# Mutating a nanobody against QslA

The target is the LasR-specific antiactivator QslA from an unclassified Pseudomonas.

Target sequence: MSKGVVAYLPSHDGQPGAEIAWAADCREAFNRGVKLAQSWLDSACGGWLWAVMIAERDLLPRAIDRRAFEVGFLGRVQQRLLALSQ

Starting nanobody, numbered sequentially along the chain: EVQLVESGGGLVQPGGSLRLSCAASGRTSSIFVSGWFRQAPGQEREFVALIFRDINYTDYSDSAKGRFTISRDNAKNTVYLQMNSLKPEDTGVYFCAAYVTEDPPRWYWGQGTQVTVSS

Computed backbone of the complex, before any changes:
């Protein structure tokens, strides 16, 4: 029987974190998405946001991992964008 | 168009080391991710390592972490995979890959280089 898991987006840039429930264990893929987003945000000229996300996402064989990767990546980027709006 | 040529494969004993090289030619300025994949007979091609051109980010499969290091030399348009502490399960054909911005974005692949880890 597969069991659900919770992935955790930590708070960052003064923005709240999040807990996201998943039907299977895709936490590694989620965390990789967060880490890549952070690396992109830390760079001065990291390239196109969409291309960076897609290049690593497409390496993941399971659909749930690709979705979790995107959620982690975009969640982290959103935290920065909301912080800049102040 | 991008062409990729791998080199550096061979036969090595367990615990040994190999360094793979991947020389890129053609529209190399449109490459923004380079990587290595491998395929054992009867198995699917699997991810080993990747490196981005313009961000400080590398990623490794669980089996590669701690033993393999991906790097690149921008002046030579060349990407490397340093493989240490090789095990028989590392045996396979190693493919260089480059992800290129075009519509749609796509991976280009080299021909592969054979790595055999056997006593």
């Amino acid at each position: 029987m597969s069991k659900g898991v919770v992935a955790y987006l930590p708070s960052h840039d003064g923005q709240p974190g999040a807990e996201i429930a998943w039907a299977a264990d895709c936490r590694e893929a989620f965390n990789r998405g967060v880490k890549l987003a952070q690396s992109w945000l830390d760079s001065a000229c990291g390239g196109w946001l969409w291309a960076v996300m897609i290049a690593e996402r497409d390496l993941l064989p399971r659909a749930i991992d690709r979705r979790a990767f995107e959620v982690g990546f975009l969640g982290r980027v959103q935290q920065r964008l909301l912080a800049l709006s102040q | 168009e991008v062409q990729l040529v791998e080199s550096g494969g061979g036969l090595v004993q367990p615990g040994g080391s190999l360094r793979l090289s991947c020389a890129a030619s053609g529209r190399t300025s449109s490459i923004f991710v380079s990587g290595w994949f491998r395929q054992a007979p009867g198995q699917e091609r699997e991810f080993v390592a990747l490196i981005f051109r313009d961000i400080n980010y590398t990623d490794y499969s669980d089996s590669a972490k701690g033993r393999f290091t991906i790097s690149r030399d921008n002046a030579k348009n060349t990407v490397y995979l340093q493989m240490n502490s090789l095990k028989p399960e590392d045996t396979g054909v190693y493919f260089c890959a480059a992800y290129v911005t075009e519509d749609p974005p796509r991976w280009y692949w080299g021909q592969g280089t054979q790595v055999t880890v056997s006593s």

All structures and binding outcomes here are computed predictions, not measurements.

## Round 1: F52Y

On this prediction, F52Y in CDR2 would make binding stronger. The starting nanobody has no reliable placement on the target, whereas Y52 rests against target L36 and V52 and hydrogen bonds to the V52 backbone. The added hydroxyl probably anchors the ring on this hydrophobic patch. This variant becomes the parent for the next round.

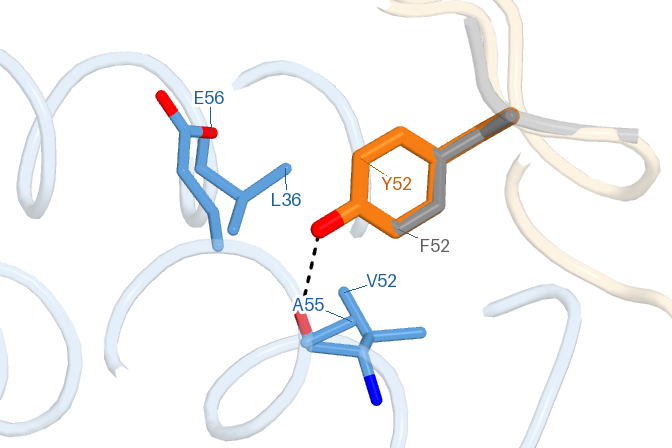
F52Y beside target L36, V52, A55 and E56, with the old side chain gray, the new one orange and target residues blue. Dashes in these pictures mark polar contacts in a single prediction; the text goes by what most predictions agree on, which may be fewer bonds.

## Round 2: Y57Q

Versus the parent, the Y57Q variant is probably a much weaker binder. In CDR2, Y57 lies across target K35, L36, S39 and E56 and hydrogen bonds to E56. With glutamine, no convincing complex forms. Glutamine can also donate hydrogen bonds, so the ring's breadth and reach likely matter.

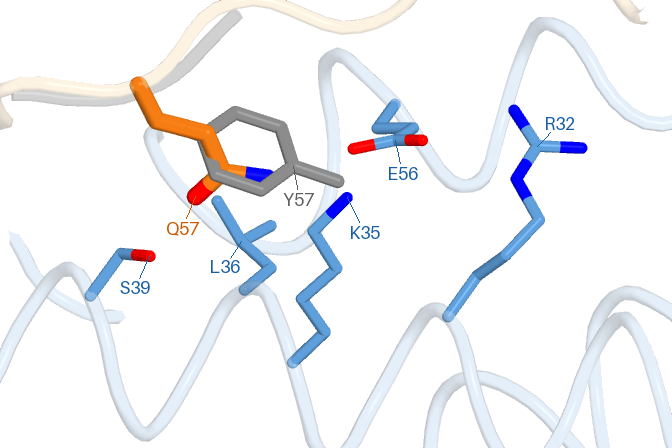
Y57Q overlaid on the parent's pose, with target R32, K35, L36, S39 and E56.

## Round 3: Y52F and D54S

When introduced into CDR2, Y52F and D54S are predicted to impair binding. They remove the hydroxyl that bonds to target V52 and the aspartate that touches target G46, and the placement becomes uncertain. Undoing the first mutation could explain this alone, so the effect of D54S is unknown.

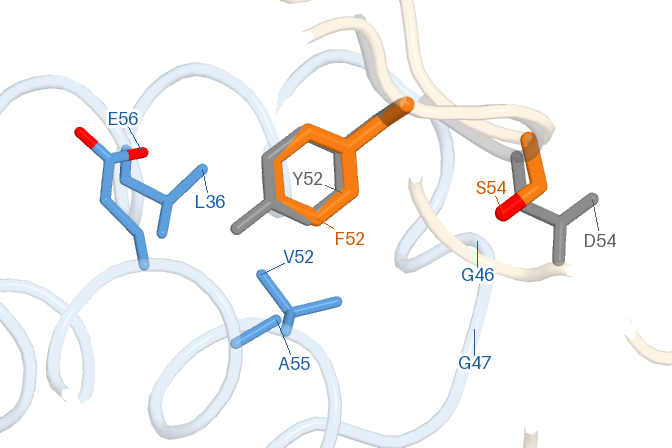
Y52F and D54S with target L36, G46, G47, V52, A55 and E56.

## Round 4: V33W

For predicted binding, V33W in CDR1 is highly detrimental. The parent's valine sits against target A55, while the tryptophan variant finds no dependable pose. There is probably too little room for an indole this close to the helix.

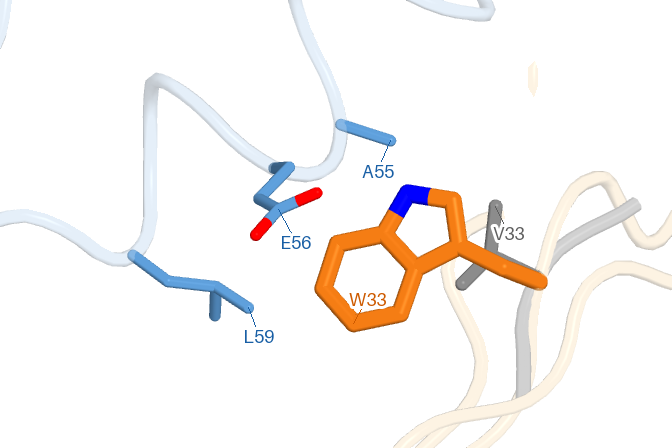
V33W overlaid on the parent's pose, with target A55, E56 and L59.

## Round 5: Y52F and I55M

As modelled, Y52F with I55M would make binding weaker. In the parent's CDR2, I55 nestles against target W40, S43 and G46, but the variant cannot be placed reliably. Flexible methionine may fit less well, though the loss of the Y52 hydroxyl could again be enough.

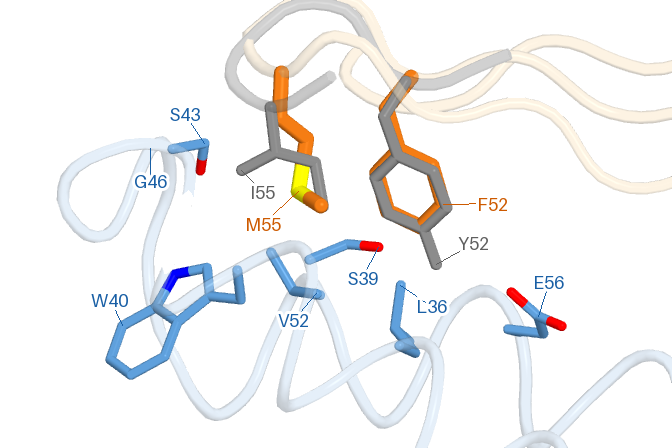
I55M and Y52F with target L36, S39, W40, S43, G46, V52 and E56.

## Round 6: Y99R

The Y99R variant is predicted to bind about as well as the parent. This CDR3 arginine keeps the tyrosine's contact with target A55 and adds a salt bridge to target D58. Elsewhere, contacts appear with target W48, I54 and E56, while binder V33 leaves target A55 and binder L50 leaves target E56. The gains and losses may cancel, and Y99 stays.

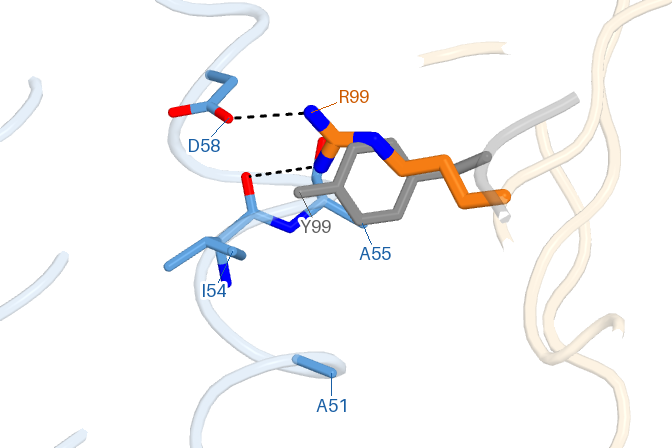
Y99R with target A51, I54, A55 and D58.

## Round 7: D59T

Introduced into CDR2, D59T has essentially no effect on computed binding. The aspartate forms a salt bridge with target R32 but sits near the like charge of target E56. Threonine only grazes both, and binder L50 gains contact with target L59. Giving up an attraction along with a repulsion plausibly evens out, and the parent is unchanged.

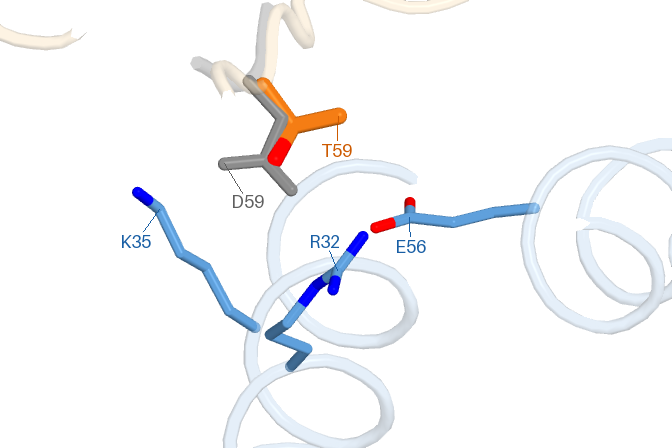
D59T with target R32, K35 and E56.

## Round 8: I55V and T58P

For modelled binding, the CDR2 pair I55V and T58P is strongly detrimental, leaving no credible pose. Valine shortens the side chain that meets target W40, S43 and G46. Binder T58 only brushes target K35, but proline could distort the backbone beside binder Y57. Either mutation may be responsible.

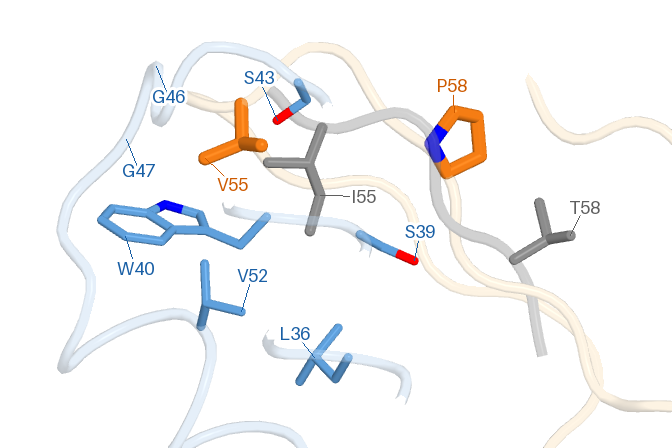
I55V and T58P with target L36, S39, W40, S43, G46, G47 and V52.

## Round 9: Y52V

On this prediction, Y52V would make binding far weaker. Valine has neither the ring that covers target L36 and V52 nor the hydroxyl that reaches the backbone, and the complex is no longer well defined. The drop exceeds those of the phenylalanine variants, suggesting that the ring contributes too.

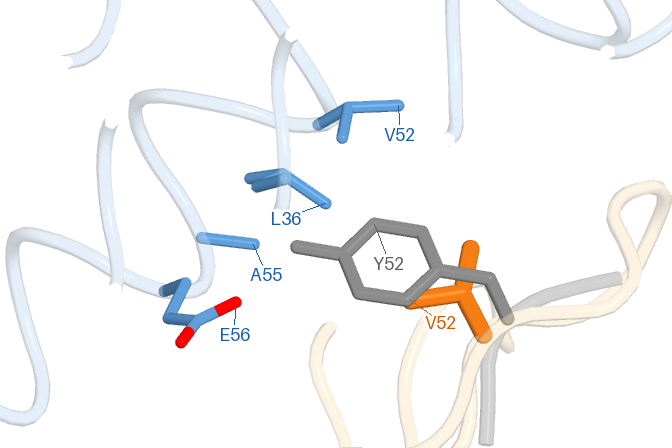
Y52V with target L36, V52, A55 and E56.

## Round 10: F32E and D59N

Versus the parent, the variant with F32E and D59N is predicted to be a much stronger binder. In CDR1, F32 lies against target A51 and A55, whereas E32 only skims target G47, A51 and V52. In CDR2, N59 gives up the salt bridge to target R32 and replaces the repulsion from target E56 with a hydrogen bond.

Binder D54, Y99 and T101 gain contacts with target G47, A51 and W50 respectively, while binder Y57 loses target K35. The amide may supply a bond that threonine could not, or removing the phenyl ring may let the loops settle, but the effects cannot be separated. Both mutations enter the parent.

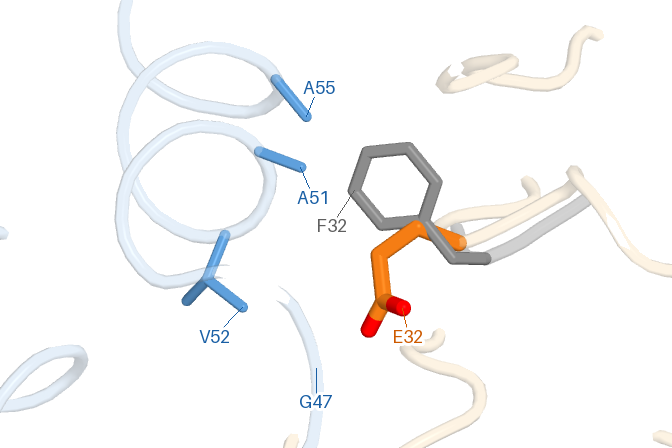
F32E with target G47, A51, V52 and A55.

## Round 11: Y57S and Y99A

Together, Y57S and Y99A are expected to impair binding severely. In the parent, Y57 covers target L36, S39 and E56, and Y99 covers target A51, I54 and A55. Small side chains presumably cannot span these surfaces, and no trustworthy pose remains. Given round 2, losing Y57 might suffice.

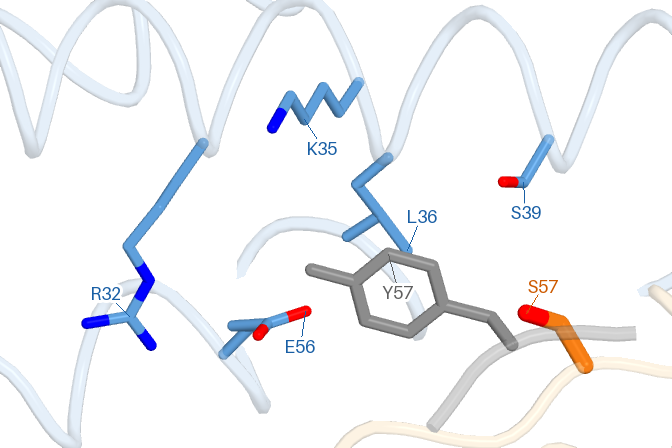
Y57S with target R32, K35, L36, S39 and E56.

## Round 12: P105I

For predicted binding, P105I in CDR3 is very detrimental. Isoleucine touches target W50 as proline does, although binder Y99 loses target I54. These contacts hardly explain so large a drop. Proline's rigid ring may be holding the loop in shape.

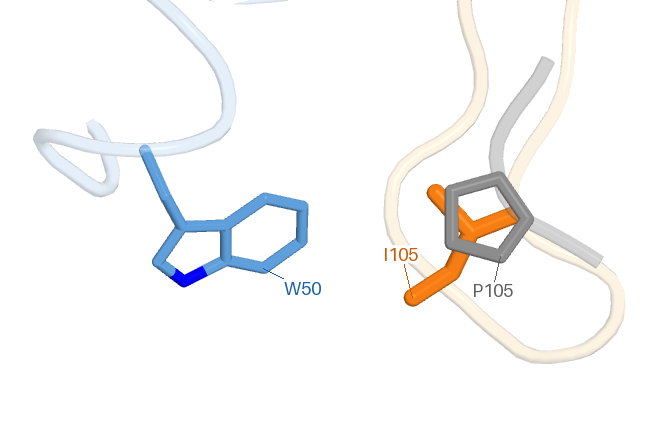
P105I with target W50.

## Round 13: T101P

By this calculation, T101P would make binding much weaker. The CDR3 threonine leans on target W50, and the proline variant has no clear placement. Proline removes a backbone NH and restricts the chain's angles, which this part of the loop may not tolerate.

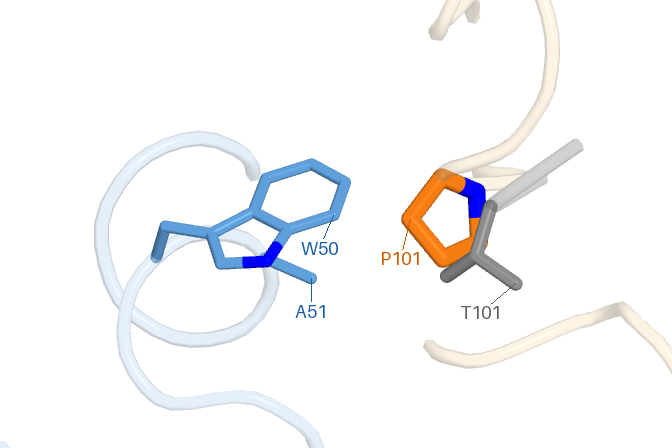
T101P with target W50 and A51.

## Round 14: I55E and N56H

Against the parent, the variant with I55E and N56H is probably a far weaker binder. Binder E55 retains target S43 but loses W40 and G46, and H56 lacks the backbone hydrogen bond that N56 makes to target S43. Binder Y52 shifts its hydrogen bond from target V52 to E56, while binder Y57 loses its own. A carboxylate likely suits the surface at target W40 poorly, though either mutation could unsettle CDR2.

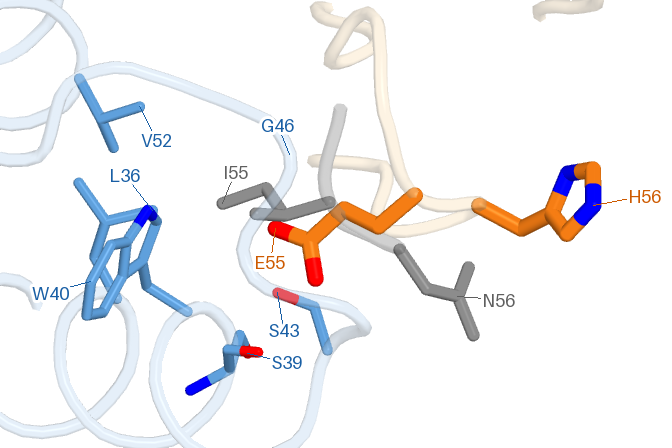
I55E and N56H with target L36, S39, W40, S43, G46 and V52.

## Round 15: L50K and Y52W

When introduced into CDR2, L50K and Y52W greatly impair modelled binding. Binder L50 touches target E56, so lysine could in principle pair with that acid, yet no reliable complex emerges. Burying the lysine may be costly, and tryptophan is bulkier than Y52 and lacks its hydroxyl for bonding to target V52.

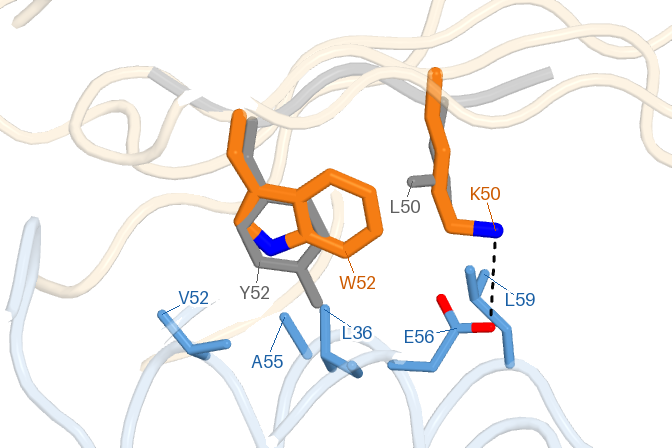
Y52W and L50K with target L36, V52, A55, E56 and L59.

## Round 16: N59G and Y99F

For computed binding, N59G with Y99F is detrimental. Binder F99 keeps the tyrosine's contacts with target A51, I54 and A55, and binder Y57 regains target K35, but glycine loses the hydrogen bond to target E56. That points toward N59G, although neither mutation is tested alone.

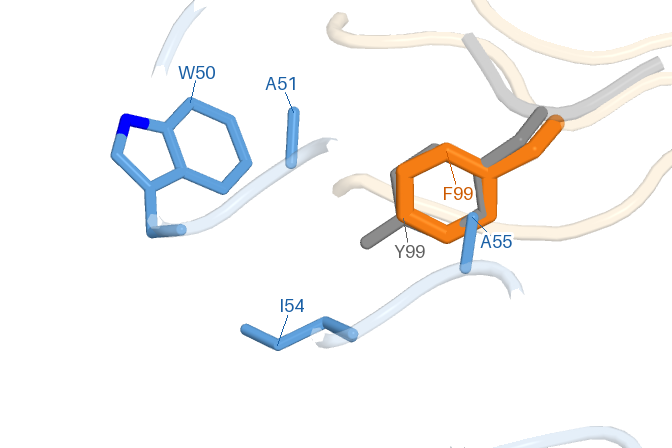
Y99F with target W50, A51, I54 and A55.

## Round 17: V33A and D54K

On this prediction, V33A with D54K would make binding stronger. In CDR1, alanine scarcely reaches target A55, which valine contacts. In CDR2, lysine keeps target G46 but loses G47. Meanwhile, binder E32 settles against target A51 and V52, and framework F47 meets target L59. A smaller residue at binder position 33 may allow closer seating, but the lysine could also be responsible. Both mutations are carried forward.

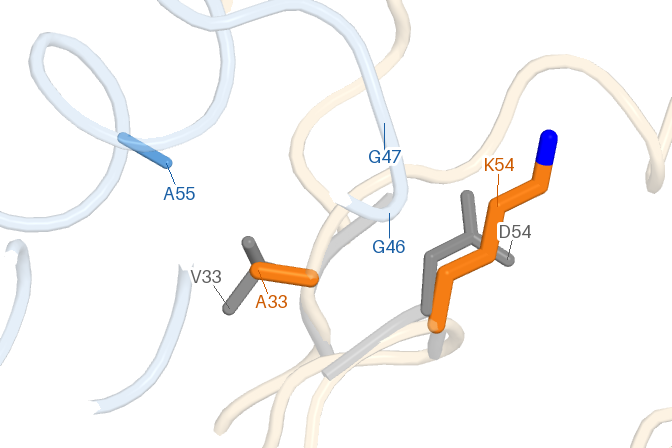
D54K and V33A with target G46, G47 and A55.

## Round 18: P105V and W107Y

Versus the new parent, the variant with P105V and W107Y is predicted to be the weaker binder. In CDR3, Y107 preserves the tryptophan's contacts with target A55 and L59 and its hydrogen bond to the A55 backbone. Binder V105 loses target W50, which binder P104 now touches. This fits a shaping role for P105, though the smaller ring at 107 may also cost something.

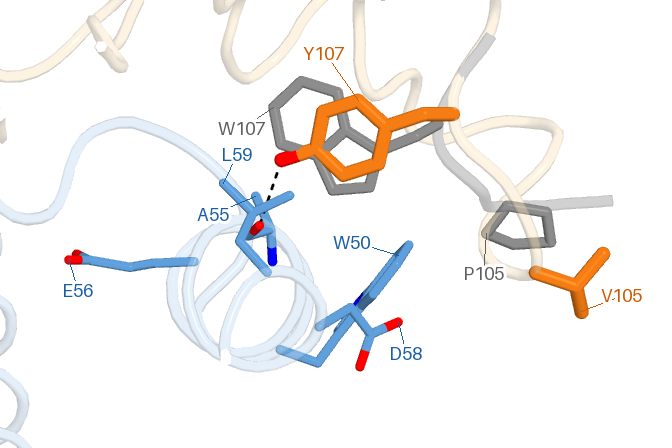
W107Y and P105V with target W50, A55, E56, D58 and L59.

## Round 19: E32I

Introduced into CDR1, E32I has no appreciable effect on predicted binding. Isoleucine contacts target A51 and V52 just as glutamate does, suggesting that the charge is dispensable. New hydrogen bonds to target R32 from binder Y57 and the T58 backbone bring no net gain, and the parent keeps E32.

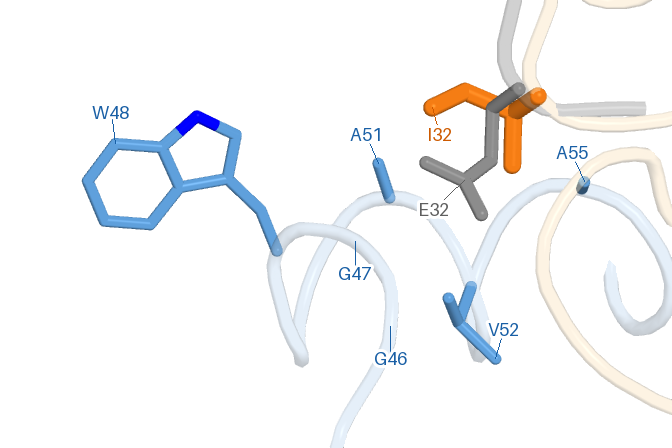
E32I with target G46, G47, W48, A51, V52 and A55.

## The resulting design

The best design comes from round 17 and carries F32E, V33A, F52Y, D54K and D59N. It is predicted to bind far better than the start, with moderate confidence in the modelled interface.

Final sequence: EVQLVESGGGLVQPGGSLRLSCAASGRTSSIEASGWFRQAPGQEREFVALIYRKINYTNYSDSAKGRFTISRDNAKNTVYLQMNSLKPEDTGVYFCAAYVTEDPPRWYWGQGTQVTVSS

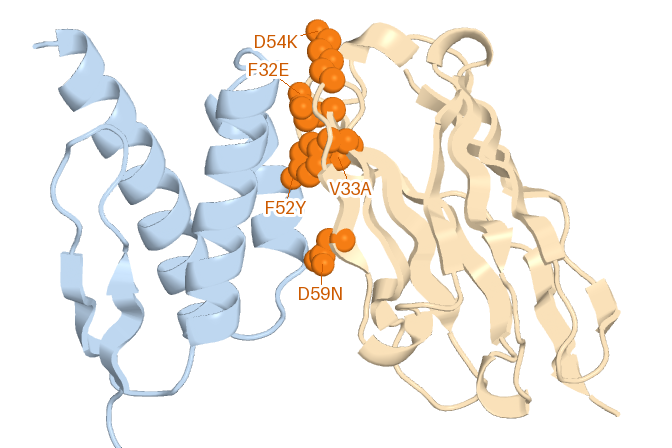
The final complex, with the target pale blue, the binder pale orange and side chains that differ from the start as orange spheres.

## What the predictions favor against QslA

The predictions favor a CDR2 that lays aromatic rings on the target's helices and secures them with hydrogen bonds. Binder Y52 covers target L36 and V52 and bonds to the backbone, while binder Y57 spans target K35, L36 and S39 and bonds to E56. With less direct support, they favor hydrophobic I55 against target W40 and a neutral amide, N59, bonding to target R32 and E56.

In CDR3, they favor T101 and P105 against target W50, with W107 joining framework F37 and F47 around target L59. Binder position 99 accepts tyrosine or arginine, position 32 accepts glutamate or isoleucine, and position 33 appears best kept small.

The predictions disfavor replacing either CDR2 tyrosine, putting a bulky residue at 33, introducing proline at 101 or removing it at 105. Charges at binder positions 50 and 55 and proline at 58 also look risky, though each appears only alongside another mutation.